A leucine juts from a helix of our target, a DUF2853 family protein, offering a greasy side chain on a surface otherwise rich in lysines. Facing it is a helical minibinder of 85 residues.

Target sequence: MDHLADVKKYTSSVDEKAVQGLAKTYALVMSKADTRYVAASDPEEVTRVVENFCKKKLGRKESDADLANVVKAQCEKMKADRTKSRITVYYLIAEHFKALSMFHPK

Starting binder: SIIEKIIDFVKLLLGEVDYNKVDPEYLDILNEINELVKKIQKSKDKKKIKKLLKKLKKNLKKIKKSIPIFEKVAKKNKPILLKIF

Here is the predicted structure of the unmutated complex.
């Protein structure tokens, strides 16, 4: 999958280093069909994104409700896609929080 | 070969992991395991392969008790596992 091309559908001035870093960090997740996409309509999936990405990876301290609303809002930007790439969802969340530089390769 | 059996064991393990449930801190260890397997498969240098297998064993030990599926896969593959550990 061309992650850069997919991200460019939903946002401008794309941080290519962050796309590269996300693709590397989540390579194993993207290798599996059952984990490469985010099912935004599934409350358990939203909770997993909040806990594992927003809180544990990004270090966010906002309430669970606020974080869930951010996750849902970013997925809504992608509503045209029936299958939402986890890389693109995570990129949009990190962009929202101005945290894309966390994923720049060393 | 025993190296191919070790690689097949690790690939089976990585395929059984539920990445929705793995703590992000262990994802880096799983990524390193996957990269070590790729390097072993591409290398023809026996000394390099031996060093890579030592690194592989070390990383497998880090996830042994932390990844729930590890014990299940290890039980099914006990003869190969005894050669790794």
């Amino acid at each position: 999958m061309d992650h850069l091309a997919d991200v460019k559908k939903y946002t401008s001035s794309v941080d290519e280093k962050a796309v590269q870093g996300l693709a590397k960090t989540y390579a194993l997740v993207m290798s599996k069909a059952d984990t490469r996409y985010v099912a935004a309509s599934d409350p358990e999936e939203v909770t997993r994104v909040v806990e594992n990405f927003c809180k544990k990876k990004l270090g966010r301290k906002e309430s669970d409700a606020d974080l869930a609303n951010v996750v849902k809002a970013q997925c809504e930007k992608m509503k045209a896609d029936r299958t939402k790439s986890r890389i693109t969802v995570y990129y949009l969340i990190a962009e929202h929080f101005k945290a894309l530089s966390m994923f720049h390769p060393k | 070969s025993i190296i191919e059996k070790i690689i097949d064991f690790v690939k089976l393990l990585l395929g059984e992991v539920d990445y929705n449930k793995v703590d992000p801190e262990y994802l880096d260890i799983l990524n390193e395991i996957n990269e070590l397997v790729k390097k072993i498969q591409k290398s023809k240098d026996k000394k390099k392969i031996k060093k890579l297998l030592k690194k592989l064993k070390k990383n497998l030990k880090k996830i042994k008790k932390s990844i729930p599926i590890f014990e299940k896969v290890a039980k099914k593959n006990k003869p190969i596992l005894l050669k790794i550990f």

The leucine is target Leu28, which forms a hydrophobic patch with Tyr26 and Val29. The site also includes the target's positively charged Lys32, Arg48, Lys56 and Lys57. The binder meets it with the end of helix 1, the following loop and helix 2.

All structures and outcomes here are computed rather than measured, with changes in binding reflecting how a structure prediction model rates each interface. Each mutant is made from, and compared with, the working design, the best so far. Substitutions are always in the binder.

## Mutant 1: Asp23 and Phe85

Loop residue Asp23 forms a salt bridge with target Lys56, while the terminal Phe85 has no steady target contact. What comes of changing Asp23 to Glu and Phe85 to Gln?

Prediction: The mutant ranks better and becomes the working design. Glu23 keeps the salt bridge and also packs against Lys56, and binder Pro24 gains contact with target Lys57. Glutamate's extra reach may help, though Gln85 could also contribute.

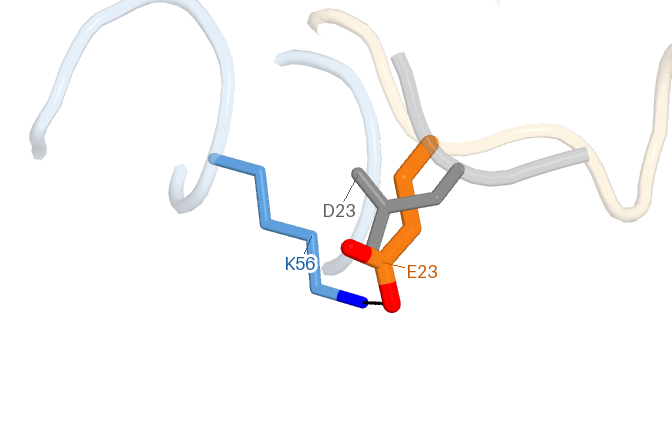
Asp23 to Glu beside target Lys56, with the old side chain gray, the new one orange and the target blue. Here and below, any dashes link polar atoms that lie close in one sampled model; only those that persist from model to model count as bonds in the text.

## Mutant 2: Tyr19

In the loop, Tyr19 nestles against target Leu28, Val29, Lys32 and Thr35. How does Tyr19 to Gln fare?

Prediction: It ranks far worse, and the model cannot place the binder with confidence. A flexible, polar glutamine probably cannot replace the broad packing surface of the ring.

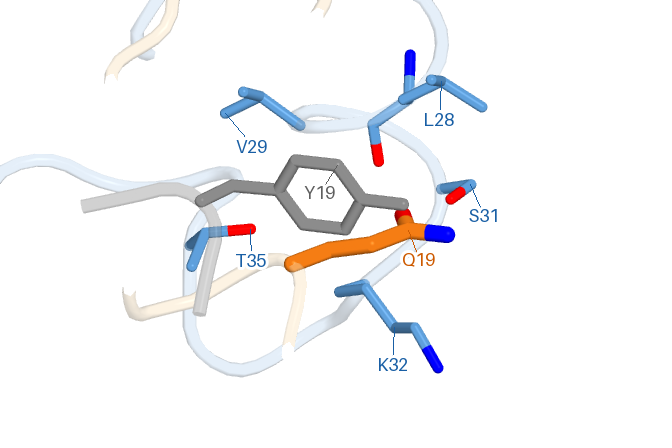
Tyr19 to Gln among target Leu28, Val29, Ser31, Lys32 and Thr35.

## Mutant 3: Gly15, Asn34 and Lys42

Gly15 in helix 1 makes a backbone hydrogen bond to target Lys32. In helix 2, Asn34 rests against target Leu28 and Lys42 has no steady target contact. What if we change Gly15 to Lys, Asn34 to Asp and Lys42 to Ser?

Prediction: Predicted affinity increases, and all three are kept. Both contacts persist, while binder Pro24 loses target Lys57, so the contacts don't explain the gain. Lysine may steady the helix better than glycine, or aspartate may suit the positive surface.

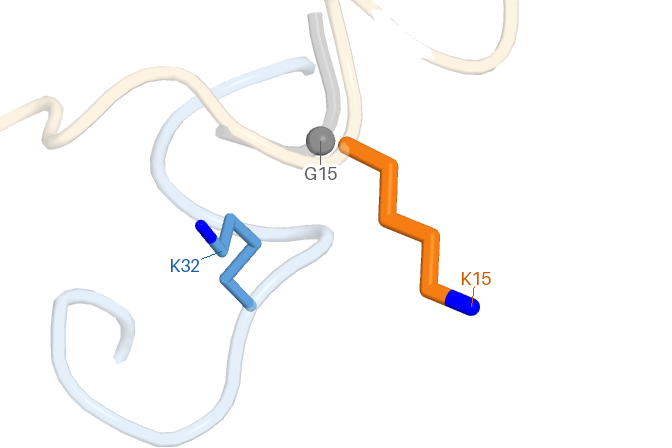
Gly15 to Lys beside target Lys32.

## Mutant 4: Lys15, Glu23 and Leu52

Lys15 bonds through its backbone to target Lys32, Glu23 pairs with target Lys56, and Leu52 in helix 3 has no regular target partner. What follows from Lys15 to Gly, Glu23 to Asp and Leu52 to Asn?

Prediction: A large predicted loss. Gly15 and Asp23 retain those interactions, but binder Val17 loses its backbone hydrogen bond to Lys32. Glycine might loosen the loop, or asparagine might disturb the fold; the effects can't be separated here.

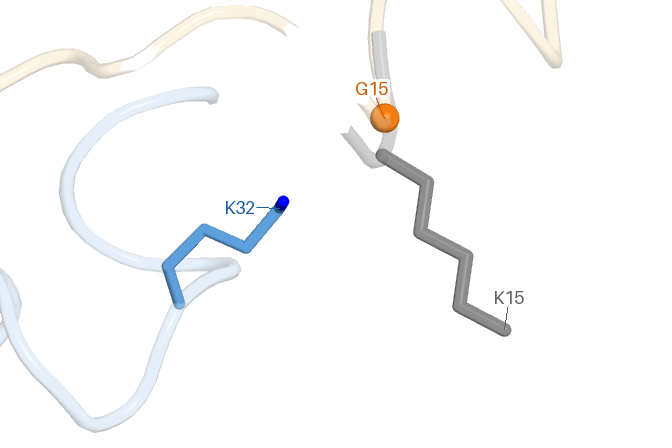
Lys15 to Gly beside target Lys32.

## Mutant 5: Three leucines

Leu14 in helix 1 contacts target Leu28. In helix 2, Leu27 lies against target Tyr26 and Val29, and Leu30 grazes Leu28. What happens with Leu14 to Phe, Leu27 to Arg and Leu30 to Gln?

Prediction: The mutant comes out far behind, with no reliable binding arrangement. Putting charged arginine against the hydrophobic patch is a plausible cause, though either other substitution could matter.

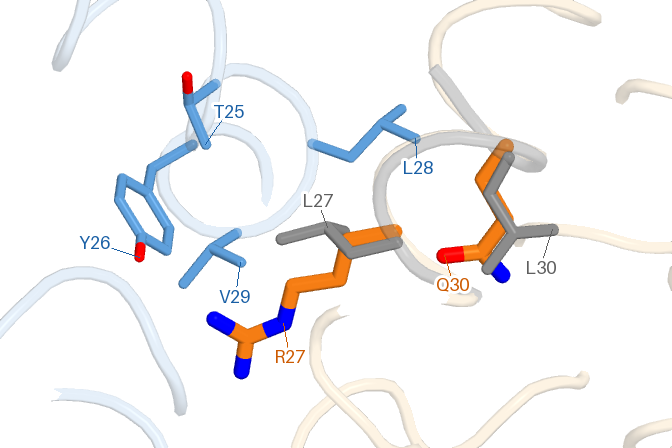
Leu27 to Arg and Leu30 to Gln, laid onto the earlier pose, near target Thr25, Tyr26, Leu28 and Val29.

## Mutant 6: Asn31

From helix 2, Asn31 hydrogen-bonds to the backbone of target Thr25. What does Asn31 to Phe do?

Prediction: Predicted affinity decreases sharply, and the binder's placement becomes uncertain. Phenylalanine cannot make that bond, and its ring probably crowds the target helix.

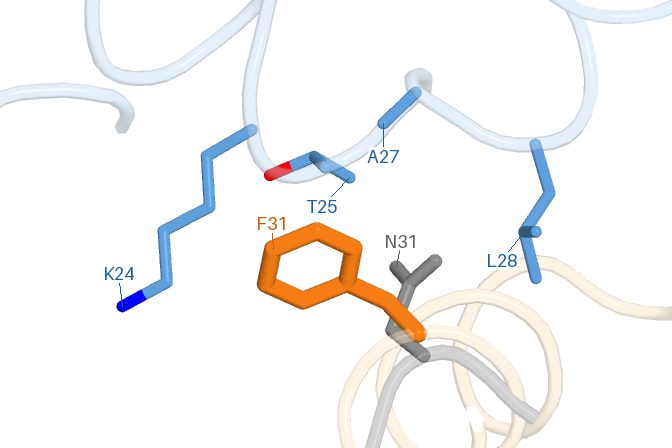
Asn31 to Phe near target Lys24, Thr25, Ala27 and Leu28.

## Mutant 7: Glu23

Glu23 holds the salt bridge to target Lys56. What is the effect of Glu23 to Asp alone?

Prediction: It ranks worse. Aspartate still forms the bridge, so charge is not the whole story. Glutamate's additional methylene group likely lets the pair meet in a more comfortable geometry.

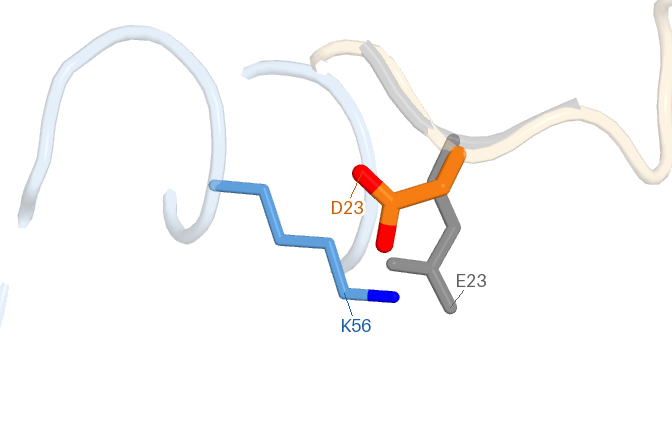
Glu23 to Asp beside target Lys56.

## Mutant 8: Leu30

Leu30 only brushes target Leu28. How does the model respond to Leu30 to Met?

Prediction: A predicted loss. Methionine touches Leu28 just as lightly, and binder Leu14 stops packing there. Branched leucine may hold its neighbors in place better than a flexible methionine.

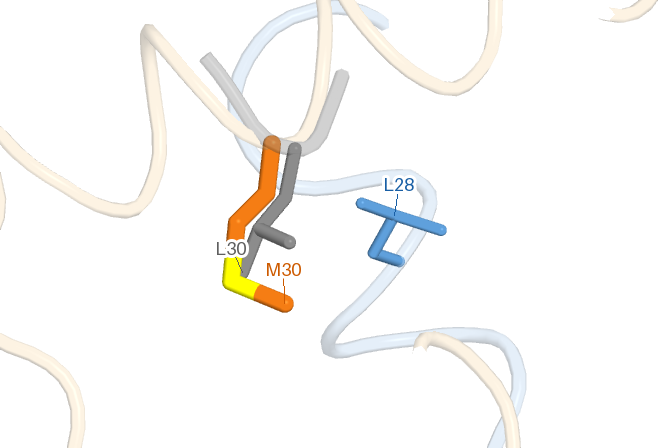
Leu30 to Met beside target Leu28.

## Mutant 9: Val37 and Ile69

Neither Val37 in helix 2 nor Ile69 in helix 4 consistently meets the target. Where do Val37 to Ser and Ile69 to Lys leave the design?

Prediction: It ranks about the same, so the working design stays. The new residues form no steady target contacts either, and these positions appear to tolerate polar side chains.

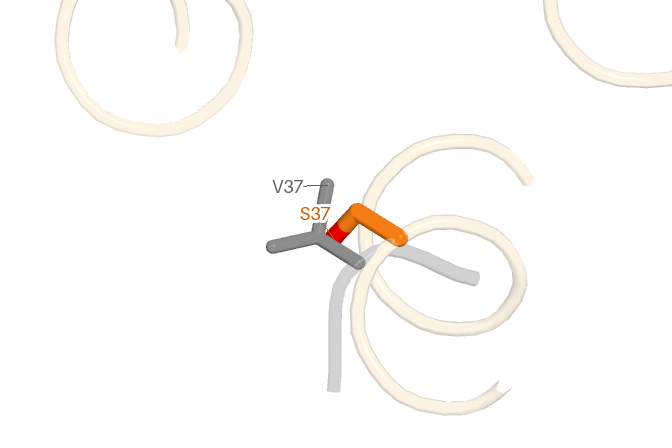
Val37 to Ser, with no target residue close enough to draw.

## Mutant 10: Val17 and Asn20

Within the loop, Val17 makes a backbone hydrogen bond to target Lys32, and Asn20 leans on target Arg48. What about Val17 to Ile with Asn20 to Ala?

Prediction: The pair comes out behind. Ile17 keeps the bond, but Ala20 merely skims target Thr35, Arg48, Asn52 and Arg86. Binder Glu23 and Pro24 gain packing on target Lys56 and Lys57, while binder Leu14 loses it on Leu28. Alanine may be too short to engage Arg48, though it isn't tested alone.

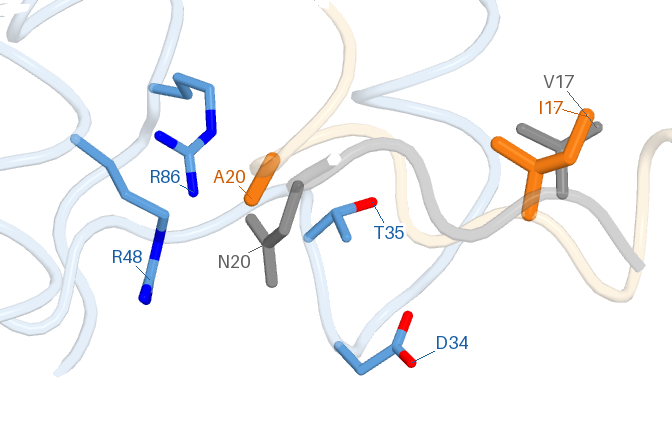
Asn20 to Ala and Val17 to Ile near target Asp34, Thr35, Arg48 and Arg86.

## Mutant 11: Tyr26 and Leu81

The binder's own Tyr26, in helix 2, and Leu81, in helix 4, lack steady target contacts. What results from Tyr26 to Gln and Leu81 to Ile?

Prediction: A predicted gain, and both are carried forward. Neither new residue engages the target, yet binder Asn20 gains a hydrogen bond to target Arg48, and Pro24 again meets target Lys57. The benefit may be indirect, through a repositioned loop.

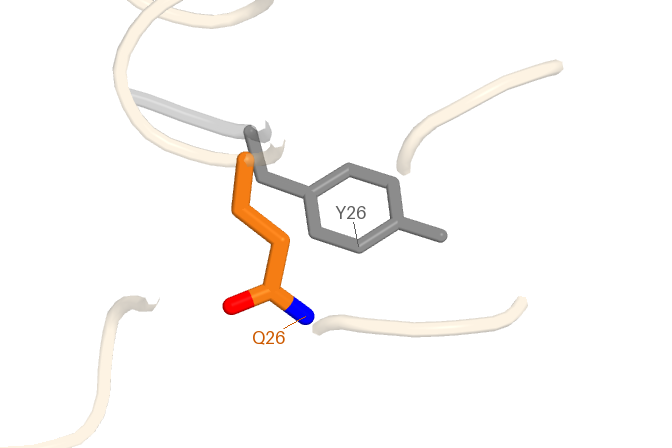
Binder Tyr26 to Gln, with no target residue near enough to show.

## Mutant 12: Asn77

Asn77 sits in helix 4 without a lasting target contact. How does Asn77 to Ile compare?

Prediction: It comes out ahead and joins the working design. Ile77 finds no steady target partner, and binder Leu14 loses its packing on target Leu28, so the contacts offer no explanation. Isoleucine might stabilize the binder's fold.

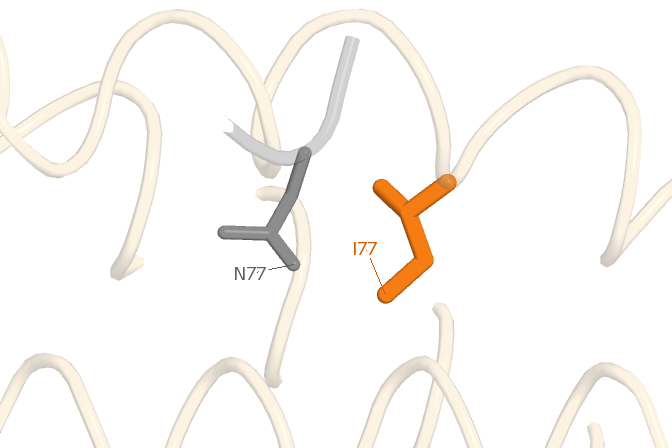
Asn77 to Ile, with the old binder laid onto the new pose and no target residue close enough to draw.

## Mutant 13: Tyr19 and Asn31

Tyr19 contacts target Leu28, Val29, Lys32 and Thr35, while Asn31 bonds to the backbone of target Thr25. What if we make Tyr19 to His and Asn31 to Asp?

Prediction: The mutant ranks far worse, without a trustworthy model of the complex. Histidine is smaller and more polar than tyrosine, and aspartate lacks asparagine's hydrogen-bond donor. Either difference could be responsible.

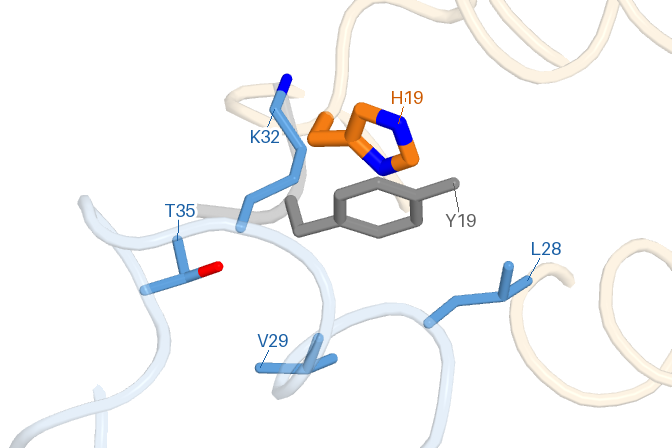
Tyr19 to His, laid onto the earlier pose, among target Leu28, Val29, Lys32 and Thr35.

## Mutant 14: Lys15, Glu23 and Leu27

Lys15's backbone bonds to target Lys32, Glu23 packs and pairs with target Lys56, and Leu27 covers target Tyr26 and Val29. How do Lys15 to Met, Glu23 to Thr and Leu27 to Tyr fare together?

Prediction: Predicted affinity decreases steeply, and no convincing pose emerges. Threonine cannot form the salt bridge, and tyrosine may be too bulky for leucine's place, but no single cause is isolated.

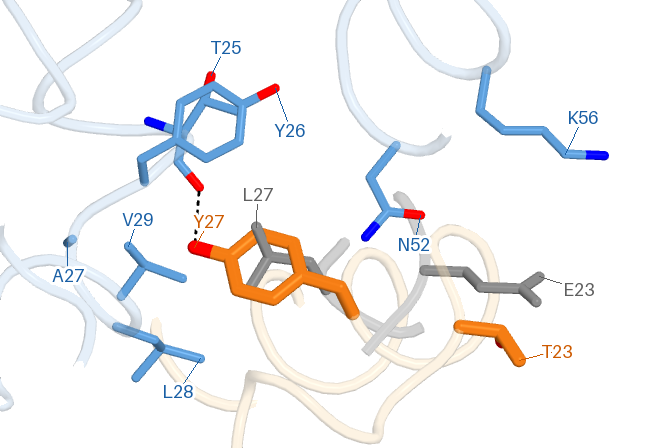
Leu27 to Tyr and Glu23 to Thr near target residues including Tyr26, Val29, Asn52 and Lys56.

## Mutant 15: Val17 and Glu23

Val17 has its backbone bond to target Lys32, and Glu23 its salt bridge to target Lys56. What do Val17 to Met and Glu23 to Tyr bring?

Prediction: This mutant ranks worse. Met17 preserves the bond, but Tyr23 makes only glancing contact with target Asn52 and Lys56, and binder Pro24 loses target Lys57. The missing charge pair is the likelier cause.

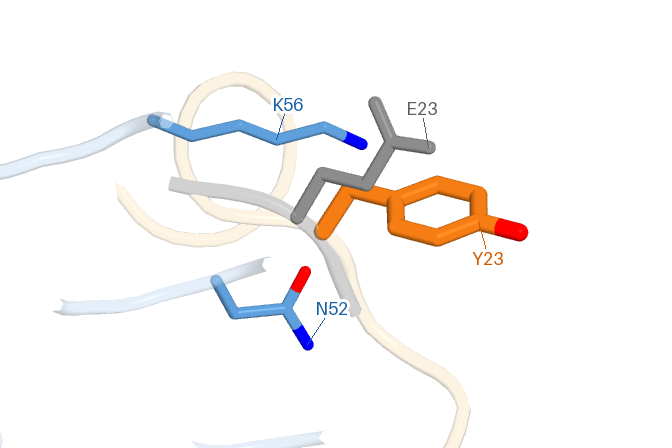
Glu23 to Tyr near target Asn52 and Lys56.

## Mutant 16: Leu14 and Val22

Leu14 now only grazes target Leu28, and loop residue Val22 lightly touches target Asn52. What happens with Leu14 to Val and Val22 to Arg?

Prediction: It comes out behind, even though Val14 packs against Leu28. Arg22 still scarcely meets Asn52, and binder Asn20 gains contact with target Thr35 but loses its hydrogen bond to Arg48. An added positive charge may unsettle the loop on this basic surface.

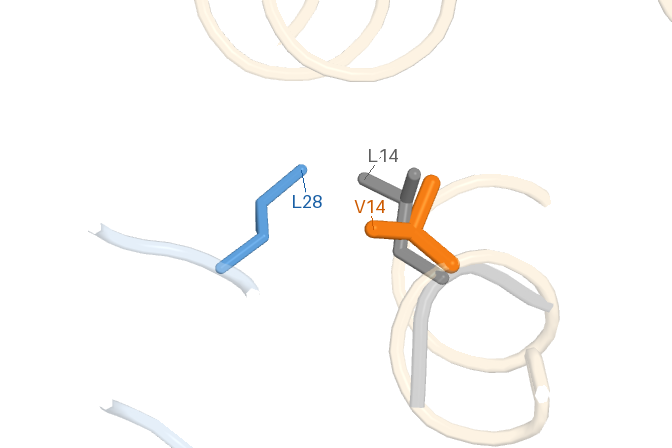
Leu14 to Val beside target Leu28.

## Mutant 17: Leu30

Leu30 remains in faint contact with target Leu28. What does Leu30 to Phe do?

Prediction: The predicted loss is large. The ring adds no real packing against Leu28, and binder Asn20 loses its hydrogen bond to target Arg48. Since methionine also falls behind, this position probably depends on leucine's shape as well as its hydrophobicity.

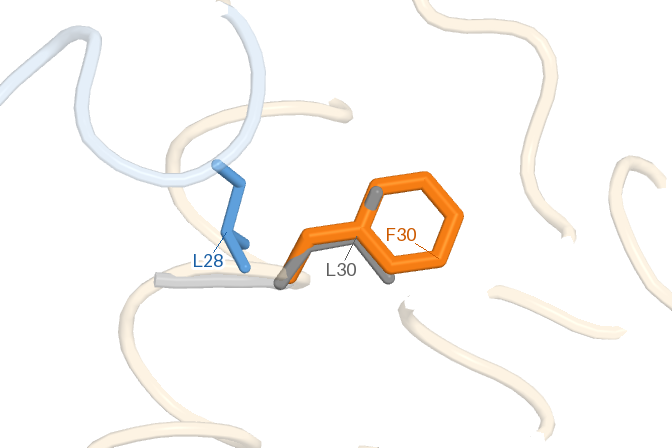
Leu30 to Phe beside target Leu28.

## The final design

The best design is mutant 12, which ranks far better than the start and has a confidently predicted interface. It carries Gly15 to Lys, Asp23 to Glu, Tyr26 to Gln, Asn34 to Asp, Lys42 to Ser, Asn77 to Ile, Leu81 to Ile and Phe85 to Gln.

Final binder: SIIEKIIDFVKLLLKEVDYNKVEPEQLDILNEIDELVKKIQSSKDKKKIKKLLKKLKKNLKKIKKSIPIFEKVAKKIKPIILKIQ

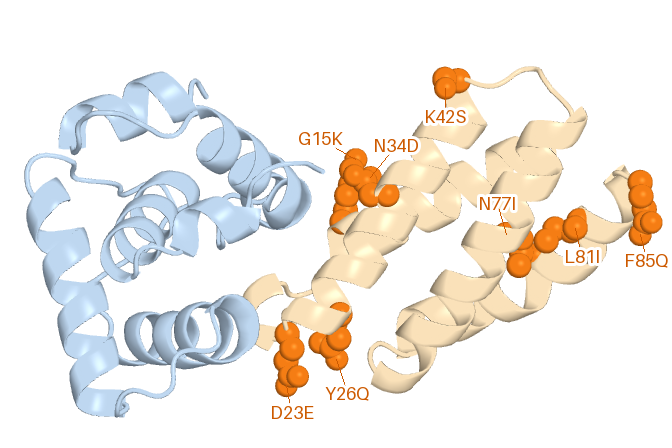
The final complex, with the target pale blue, the binder pale orange and side chains that differ from the start as orange spheres.

## What this target wants

The predictions favor a closely fitted cover for the hydrophobic patch: the binder's Tyr19 ring across target Leu28, Val29, Lys32 and Thr35, and its aliphatic Leu27 against target Tyr26 and Val29. At the edge, binder Asp34 rests on Leu28, and position 30 prefers leucine despite hardly touching the target.

Around that patch, they favor polar groups with suitable reach. Binder Asn31 bonds to the backbone of target Thr25, Asn20 bonds to target Arg48, and Glu23 suits target Lys56 better than aspartate does. Binder Pro24 lies against target Asn52, Lys56 and Lys57, while the backbone at binder positions 15 and 17 holds target Lys32. Positions away from the interface count too, as Ile77 shows.

The predictions argue against giving up the binder's tyrosine at 19 or hydrogen-bond donor at 31, and against phenylalanine or methionine at 30. Less certainly, because these substitutions come in combinations, they discourage charge or bulk at 27, a shortened side chain at 20 and the loss of the acid at 23.